The target was 6,7-dimethyl-8-ribityllumazine synthase, an enzyme of riboflavin biosynthesis, from Gammaproteobacteria. The site was a helical surface and a neighboring strand, and the binder was a 118-residue nanobody. All structures and outcomes below were computed, not measured.

Target sequence: MNRVQKFSVGIIRTSWYEEKIEIIVNEITKHQNLKCEIIQVPGSLELAQAGKRLLQSKKSPLDALIFCGIVVRGQTSHYELVTTETFRSIGSLALEYPEVRMINNVFCVENKRQLENRIQKNTSNNVEALISSLVNS

Starting nanobody sequence: QVQLQESGGGLVQAGGSLRLSCAGSGRISSITIFAWFRQAPGKEREFVSSIFLITGVAVYRDSVKGRFTIARDNAANAVYLQMNSLKPEDTAVYYCAALDVGIMELYWGQGTQVTVSS

Backbone model:
Amino acid sequence: MNRVQKFSVGIIRTSWYEEKIEIIVNEITKHQNLKCEIIQVPGSLELAQAGKRLLQSKKSPLDALIFCGIVVRGQTSHYELVTTETFRSIGSLALEYPEVRMINNVFCVENKRQLENRIQKNTSNNVEALISSLVNS
Amino acid sequence: QVQLQESGGGLVQAGGSLRLSCAGSGRISSITIFAWFRQAPGKEREFVSSIFLITGVAVYRDSVKGRFTIARDNAANAVYLQMNSLKPEDTAVYYCAALDVGIMELYWGQGTQVTVSS
């Protein structure tokens, strides 16, 4: 067999800050050893539920699920509530599916300037750590 | 790294009670969720209960609601599972788990045996 093994990855992404989210998604999808299915939701509060629906819809198990989002204080009227519930629900889903590797790539920042260099570098680091863990498992 | 150690397992008669403890050591300050899972022989590991440490909100598998209670002990950096009205079908190895939601690191304990005789 001469083909490189591909890992099945679900990308659940939010809709706000489209240009920044596209940078995040492209940083993931550029990896040839990942077969990605992308699900878009309105905001971070919908991430875990959409991830669950994707997991339940698959005949073959996903290798990983990556949550991508951006939440900015001052642009989100209930920042603390939104970020706390987002993290709670993602964590709850991870406990429900402990055999599925999950990556929390949701950026919660005080302002847009904090995103400038962080989203691409941190996403790259998370994806490479994910790939390493999948290869070594 | 985070290390988890369960204790409190054992043999108990049906209708009896046990209290499991999970003590965490290492980098436990970043843990956001503690949970209990169980695995009976020949069966898949299944979720039992969890507690979200930021809010104290607990979640339970339907079959244990009203009988089991998860709680934290702030003084000991420990989480407990109080198991009342035990049934033979609760017989399993019980595993403590801890999750850092920020980096999505899930840590497992070694397990403690619970056996409920009829």

Numbering is sequential along each chain and follows no antibody scheme. In the starting model, the nanobody gathered Ile33, Ala35, Phe37 and Leu99 around target Leu95, set Phe52 against target Thr84 and Arg88, and reached the strand with CDR3. Each variant was compared with the baseline, the best design up to that point.

## Variant 1: S50L

Binder Ser50, in CDR2, only grazed target Leu95. The S50L variant seemed to bind far less strongly than the baseline in the prediction. It gave no reliable pose, so its contacts could not be read. Leucine may have been too bulky for the space beside Leu95.

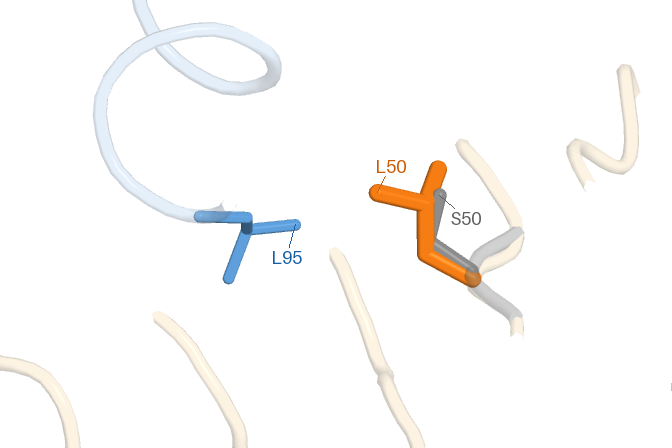
S50L near target Leu95, overlaid on the earlier pose, with the old side chain in gray, the new one in orange and target residues in blue. In every panel, a dashed line is a polar contact in that particular model; the text follows the consensus of the predictions, so the two can differ.

## Variant 2: F52Y + L99N

Binder Phe52 in CDR2 lay against target Thr84 and Arg88, and Leu99 in CDR3 against target Gly91 and Leu95. With F52Y + L99N included, the binder was predicted to fall far below the baseline, and its placement became uncertain. Both substitutions brought polar groups into packing positions, but their effects could not be separated.

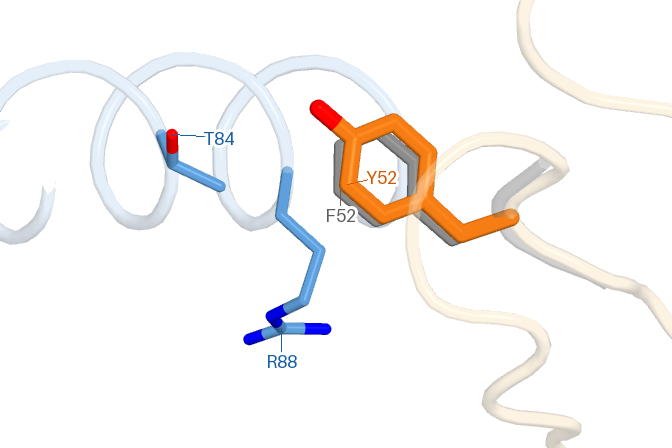
F52Y, overlaid on the earlier pose, with target Thr84 and Arg88.

## Variant 3: G102Q

Binder Gly102, in CDR3, made marginal contact with target Asn104. In the model, G102Q appeared to leave the nanobody better at binding. Glutamine only brushed target Phe87 and Asn104, which did little to explain the gain, although replacing a flexible glycine may have steadied the loop. G102Q was carried forward.

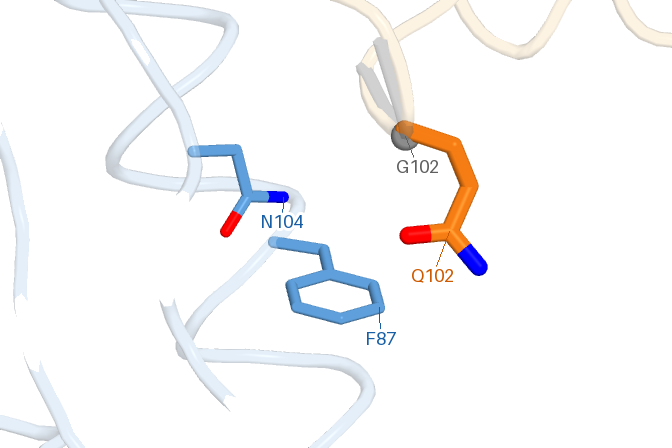
G102Q with target Phe87 and Asn104.

## Variant 4: L99S

Binder Leu99 rested on target Gly91 in the new baseline. L99S hurt predicted binding severely, and no dependable complex emerged. Glycine has no side chain and leaves a shallow hollow on a helix. Leucine could plausibly cover that hollow, whereas the short, polar serine could not.

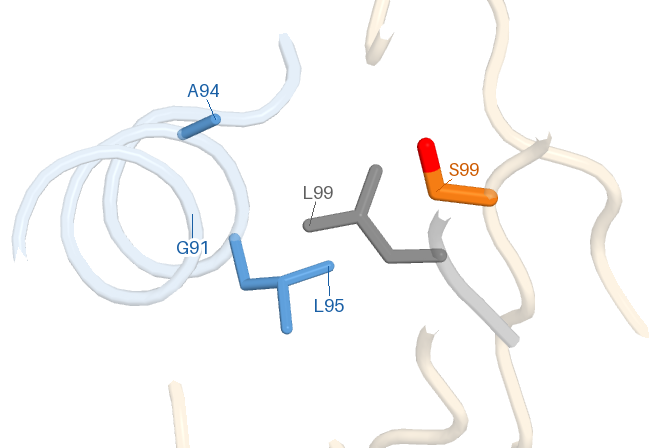
L99S with target Gly91, Ala94 and Leu95.

## Variant 5: M104Y

Binder Met104, in CDR3, contacted target Ile90 and the strand residues Met102, Ile103 and Asn104. When M104Y was assessed, the binder greatly underperformed the baseline in the computation and could not be placed with confidence. A broad, rigid ring with a hydroxyl probably fitted poorly between helix and strand, where methionine could bend.

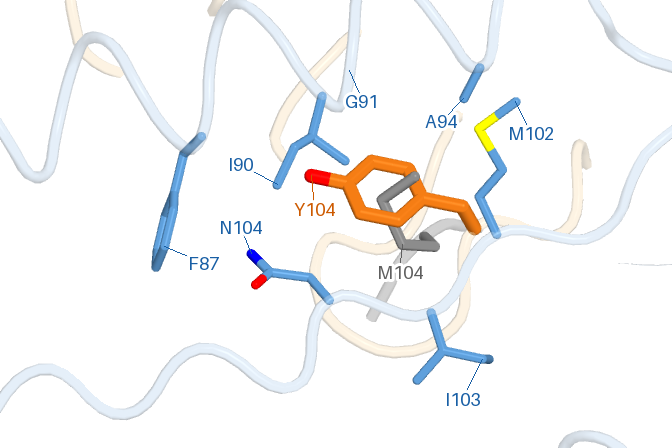
M104Y with target residues including Ile90, Met102, Ile103 and Asn104.

## Variant 6: F52Y + L99Y

Binder Phe52 met target Thr84 and Arg88, while Leu99 covered target Gly91. Modelled binding of the F52Y + L99Y variant seemed far weaker than that of the baseline, and its pose was unresolved. Tyrosine may have crowded the helix at position 99, but F52Y was again present and neither substitution could be singled out.

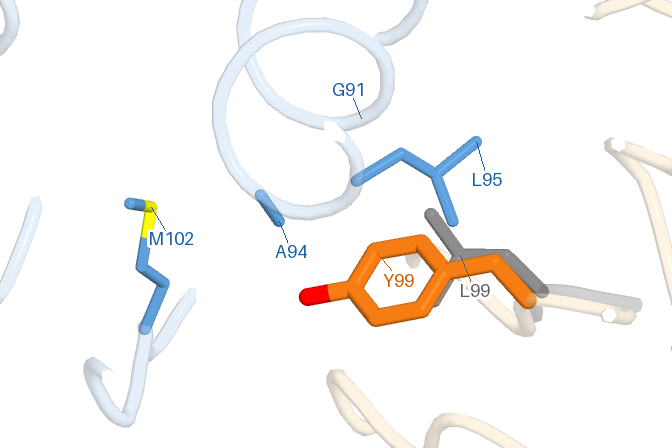
L99Y with target Gly91, Ala94, Leu95 and Met102.

## Variant 7: I33M

Binder Ile33, in CDR1, sat against target Gly91 and Leu95. Provided it carried I33M, the nanobody was expected to outbind the baseline. Methionine kept those contacts and added target Ser92. Its longer, unbranched chain probably followed the helix surface more closely while remaining nonpolar. I33M joined G102Q in the baseline.

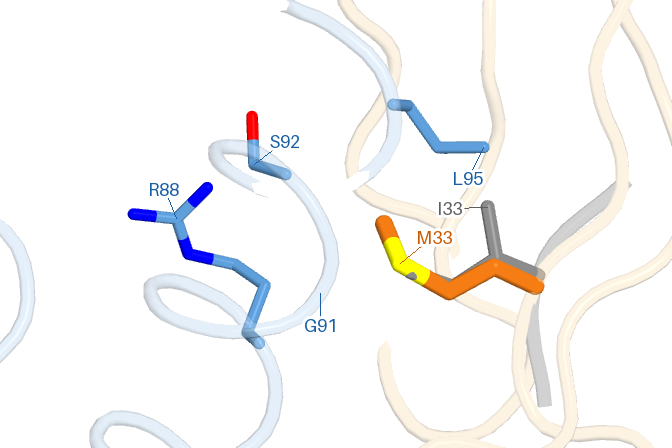
I33M with target Arg88, Gly91, Ser92 and Leu95.

## Variant 8: L106W

Binder Leu106, in CDR3, leaned on target Pro98, a loop residue. In the model, L106W left the nanobody much worse at binding, with no trustworthy pose. Tryptophan often stacks well on proline, but here the indole may have needed more room than the site offered.

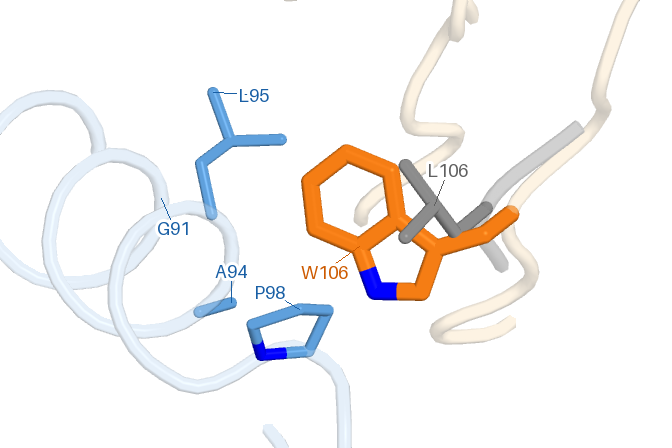
L106W, overlaid on the earlier pose, with target Gly91, Ala94, Leu95 and Pro98.

## Variant 9: T32N

Binder Thr32, in CDR1, had no persistent contact with the target. T32N made little difference to predicted binding. Asparagine likewise stayed clear of the target, although binder Val101 gained a contact with target Gly91. A polar exchange outside the interface would be expected to matter little, and the baseline was retained.

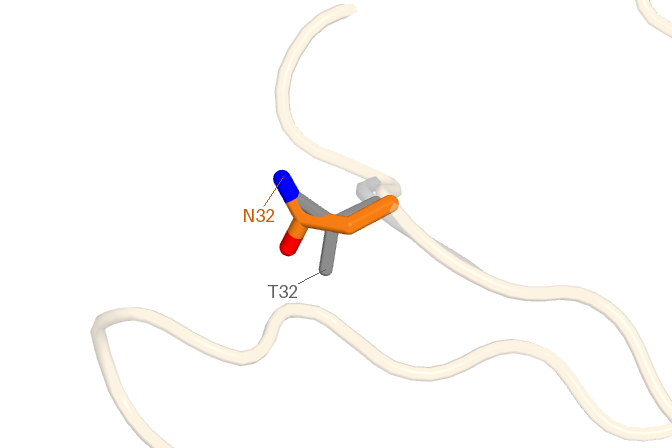
T32N, with no target residue close enough to be drawn.

## Variant 10: V57I

Binder Val57, in CDR2, lightly touched target Arg88. On assessment, the V57I variant performed like the baseline in the computation. Isoleucine made fuller contact with Arg88, but extra packing at this apparently peripheral position brought no clear benefit. The substitution was not kept.

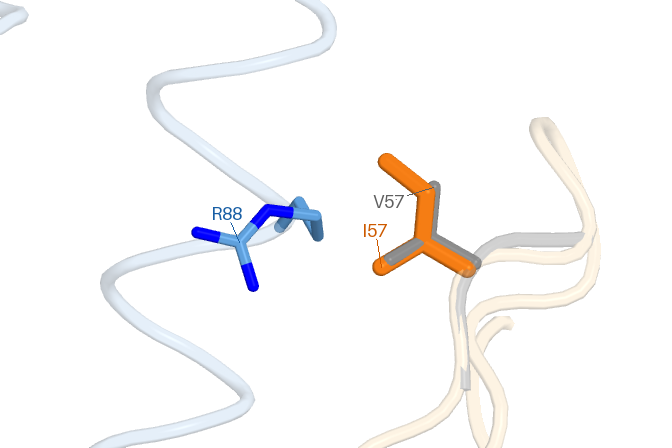
V57I with target Arg88.

## Variant 11: L99F

Binder Leu99 contacted target Gly91 and Leu95 in this baseline. The L99F variant was predicted to bind much less strongly. Phenylalanine kept those contacts and added target Ala94, while binder Phe47 in the framework came against target Leu95. The added contacts did not explain the loss. The ring may have altered how the nanobody seated on the helix, suggesting that shape mattered here as well as hydrophobicity.

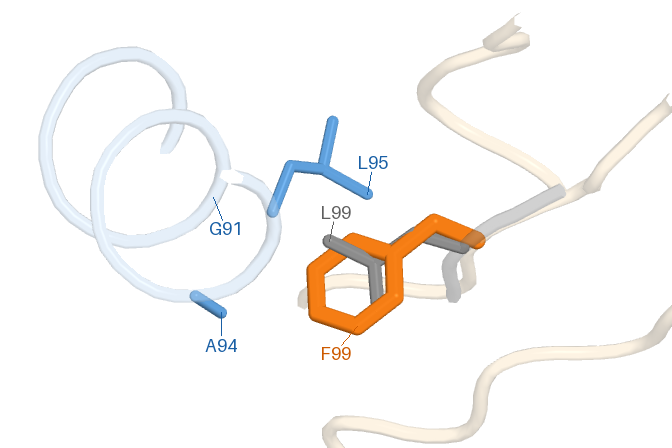
L99F with target Gly91, Ala94 and Leu95.

## Variant 12: S50I

Binder Ser50 remained at the fringe of target Leu95. As long as S50I was present, the binder was expected to trail the baseline by a wide margin. No convincing pose was obtained. Together with S50L, this suggested that the position had little room for a larger aliphatic side chain, though loss of the serine hydroxyl may also have mattered.

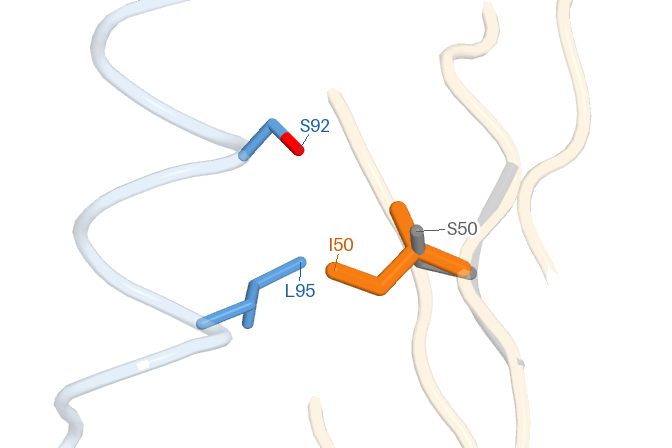
S50I, overlaid on the earlier pose, with target Ser92 and Leu95.

## Variant 13: L99W

Binder Leu99 lay over target Gly91 and Leu95. In the model, L99W appeared to make the nanobody a far poorer binder, and its position on the target was left in doubt. With serine and phenylalanine also disfavored as single substitutions, the site seemed to call for a medium-sized aliphatic side chain.

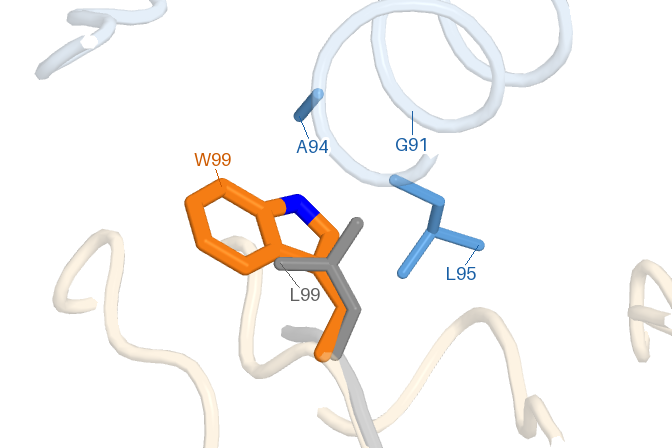
L99W, overlaid on the earlier pose, with target Gly91, Ala94 and Leu95.

## Variant 14: A35E

Binder Ala35, in CDR1, presented its methyl group to target Leu95. A35E sharply reduced predicted binding and yielded no credible complex. Glutamate would probably have forced both bulk and charge into a tight, nonpolar contact, where shedding its surrounding water would be costly.

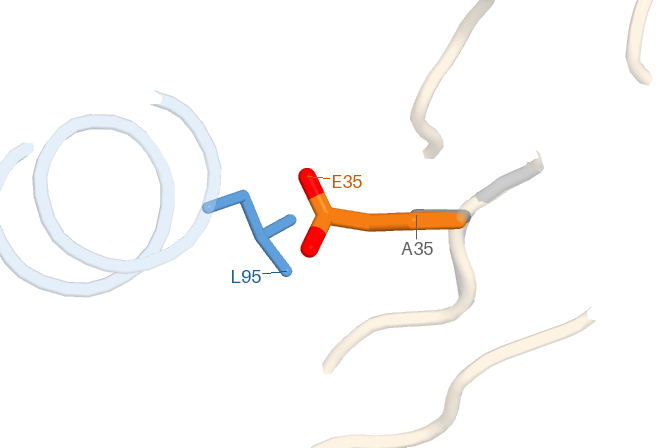
A35E, overlaid on the earlier pose, with target Leu95.

## Variant 15: F52T

Binder Phe52 spanned target Thr84 and Arg88. Assessed computationally, the F52T variant underperformed the baseline. Threonine still met Arg88 but lost the contact with Thr84. The smaller side chain presumably covered less of the helix than the flat phenyl ring had.

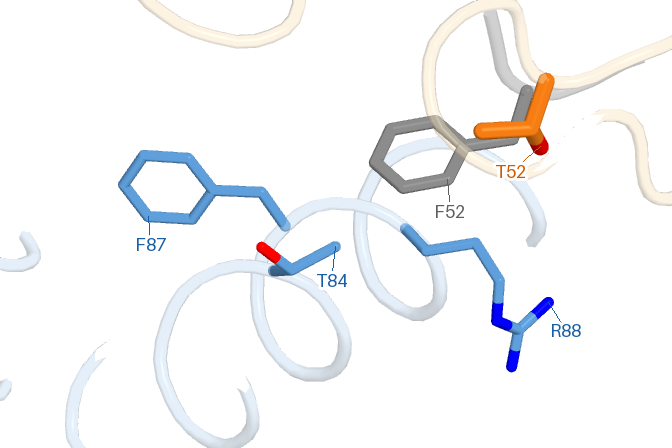
F52T with target Thr84, Phe87 and Arg88.

## Variant 16: V57T + M104I

Binder Val57 skimmed target Arg88, and binder Met104 lay against target Ile90, Met102, Ile103 and Asn104. In the prediction, the V57T + M104I variant seemed to bind more strongly than the baseline, and both substitutions were carried forward.

Thr57 had no lasting target contact. Ile104 touched target Ala129 and formed a backbone-to-backbone hydrogen bond with target Met102, while binder Gln102 formed one with target Asn104. Binder Ile103 gained contact with target Ile90, and Met33 with target Arg88. This pattern suggested that CDR3 had settled along the target strand, an extended arrangement that suits a β-branched residue such as isoleucine. Neither substitution was tested alone, so the gain belonged to the pair.

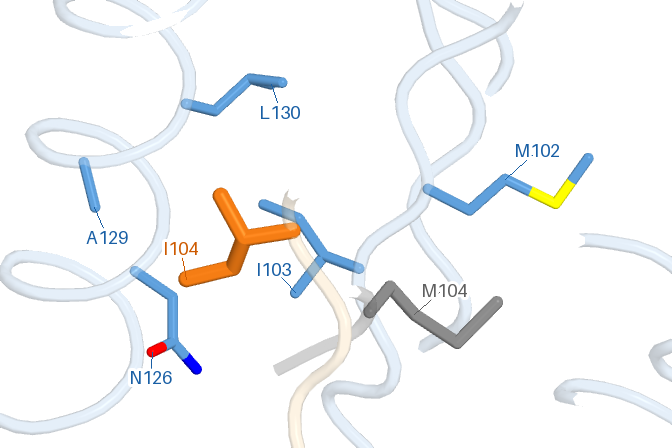
M104I, with the old binder overlaid on the new pose, beside target Met102, Ile103, Asn126, Ala129 and Leu130.

## Variant 17: F52Q

Binder Phe52 now contacted target Phe87 as well as Thr84 and Arg88. With F52Q included, the nanobody was expected to bind far more weakly than the baseline, and no pose could be assigned reliably. A flexible, polar amide was probably a poor replacement for a ring lying against Phe87 and the arginine side chain.

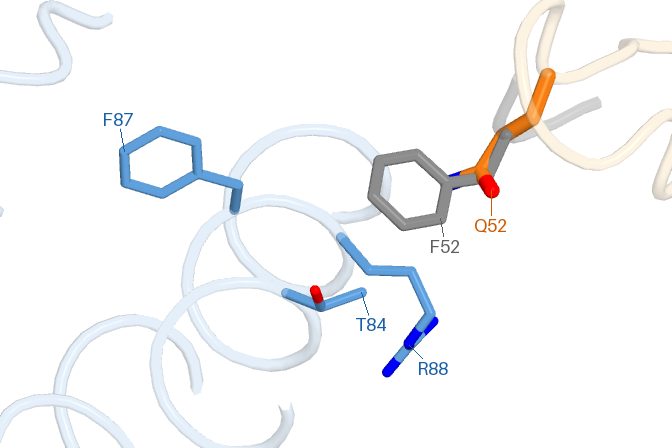
F52Q with target Thr84, Phe87 and Arg88.

## Variant 18: F52P

Binder Phe52 bridged target Thr84, Phe87 and Arg88. In the model, F52P left the nanobody much worse at binding. Proline kept only a glancing contact with Arg88. Binder Met33 also lost target Arg88 and Ser92, and binder Phe37 lost target Pro98. Removing the aromatic ring, perhaps compounded by a distorted CDR2 backbone, apparently loosened the wider interface.

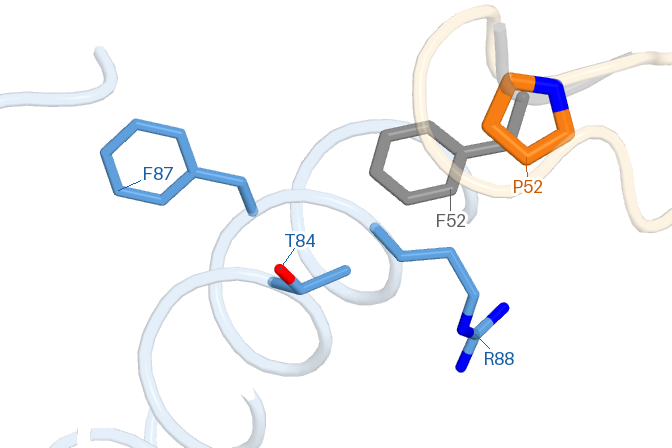
F52P with target Thr84, Phe87 and Arg88.

## The resulting design

The best design was variant 16, which carried I33M + V57T + G102Q + M104I. It was predicted to bind far better than the starting nanobody, and its interface was modelled with confidence.

Final nanobody sequence: QVQLQESGGGLVQAGGSLRLSCAGSGRISSITMFAWFRQAPGKEREFVSSIFLITGTAVYRDSVKGRFTIARDNAANAVYLQMNSLKPEDTAVYYCAALDVQIIELYWGQGTQVTVSS

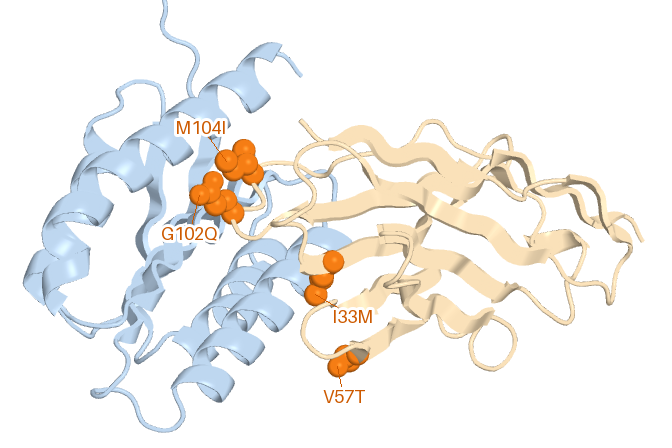
The whole final complex, with the target in pale blue, the binder in pale orange and the side chains that differ from the start as orange spheres.

## What the predictions favored

The predictions favored a close, nonpolar fit around target Gly91 and Leu95. This came from a flexible methionine at binder position 33, a small alanine at 35 and leucine at 99, supported by the untested framework residue Phe37. Serine was preferred at 50 and leucine at 106, beside target Pro98. At 52, phenylalanine covered target Thr84, Phe87 and Arg88 and outperformed every single replacement tried.

Along the target strand, the preferred design had CDR3 hydrogen-bonded through its backbone to target Met102 and Asn104, with glutamine at binder position 102 and isoleucine at 104. Binder Val101 and Ile103 supplied nonpolar contacts, and binder Glu105 formed a salt bridge with target Arg101 and a hydrogen bond with target Ser133, although these three positions were never varied. Binder positions 32 and 57 appeared to tolerate conservative changes.

The predictions disfavored bulky aliphatic residues at binder position 50, glutamate at 35, aromatic rings at 99, 104 and 106, serine at 99, and loss of the ring at 52. Overall, they favored side chains sized to the helix surface and backbone pairing with the strand, and additional contacts alone did not ensure better predicted binding.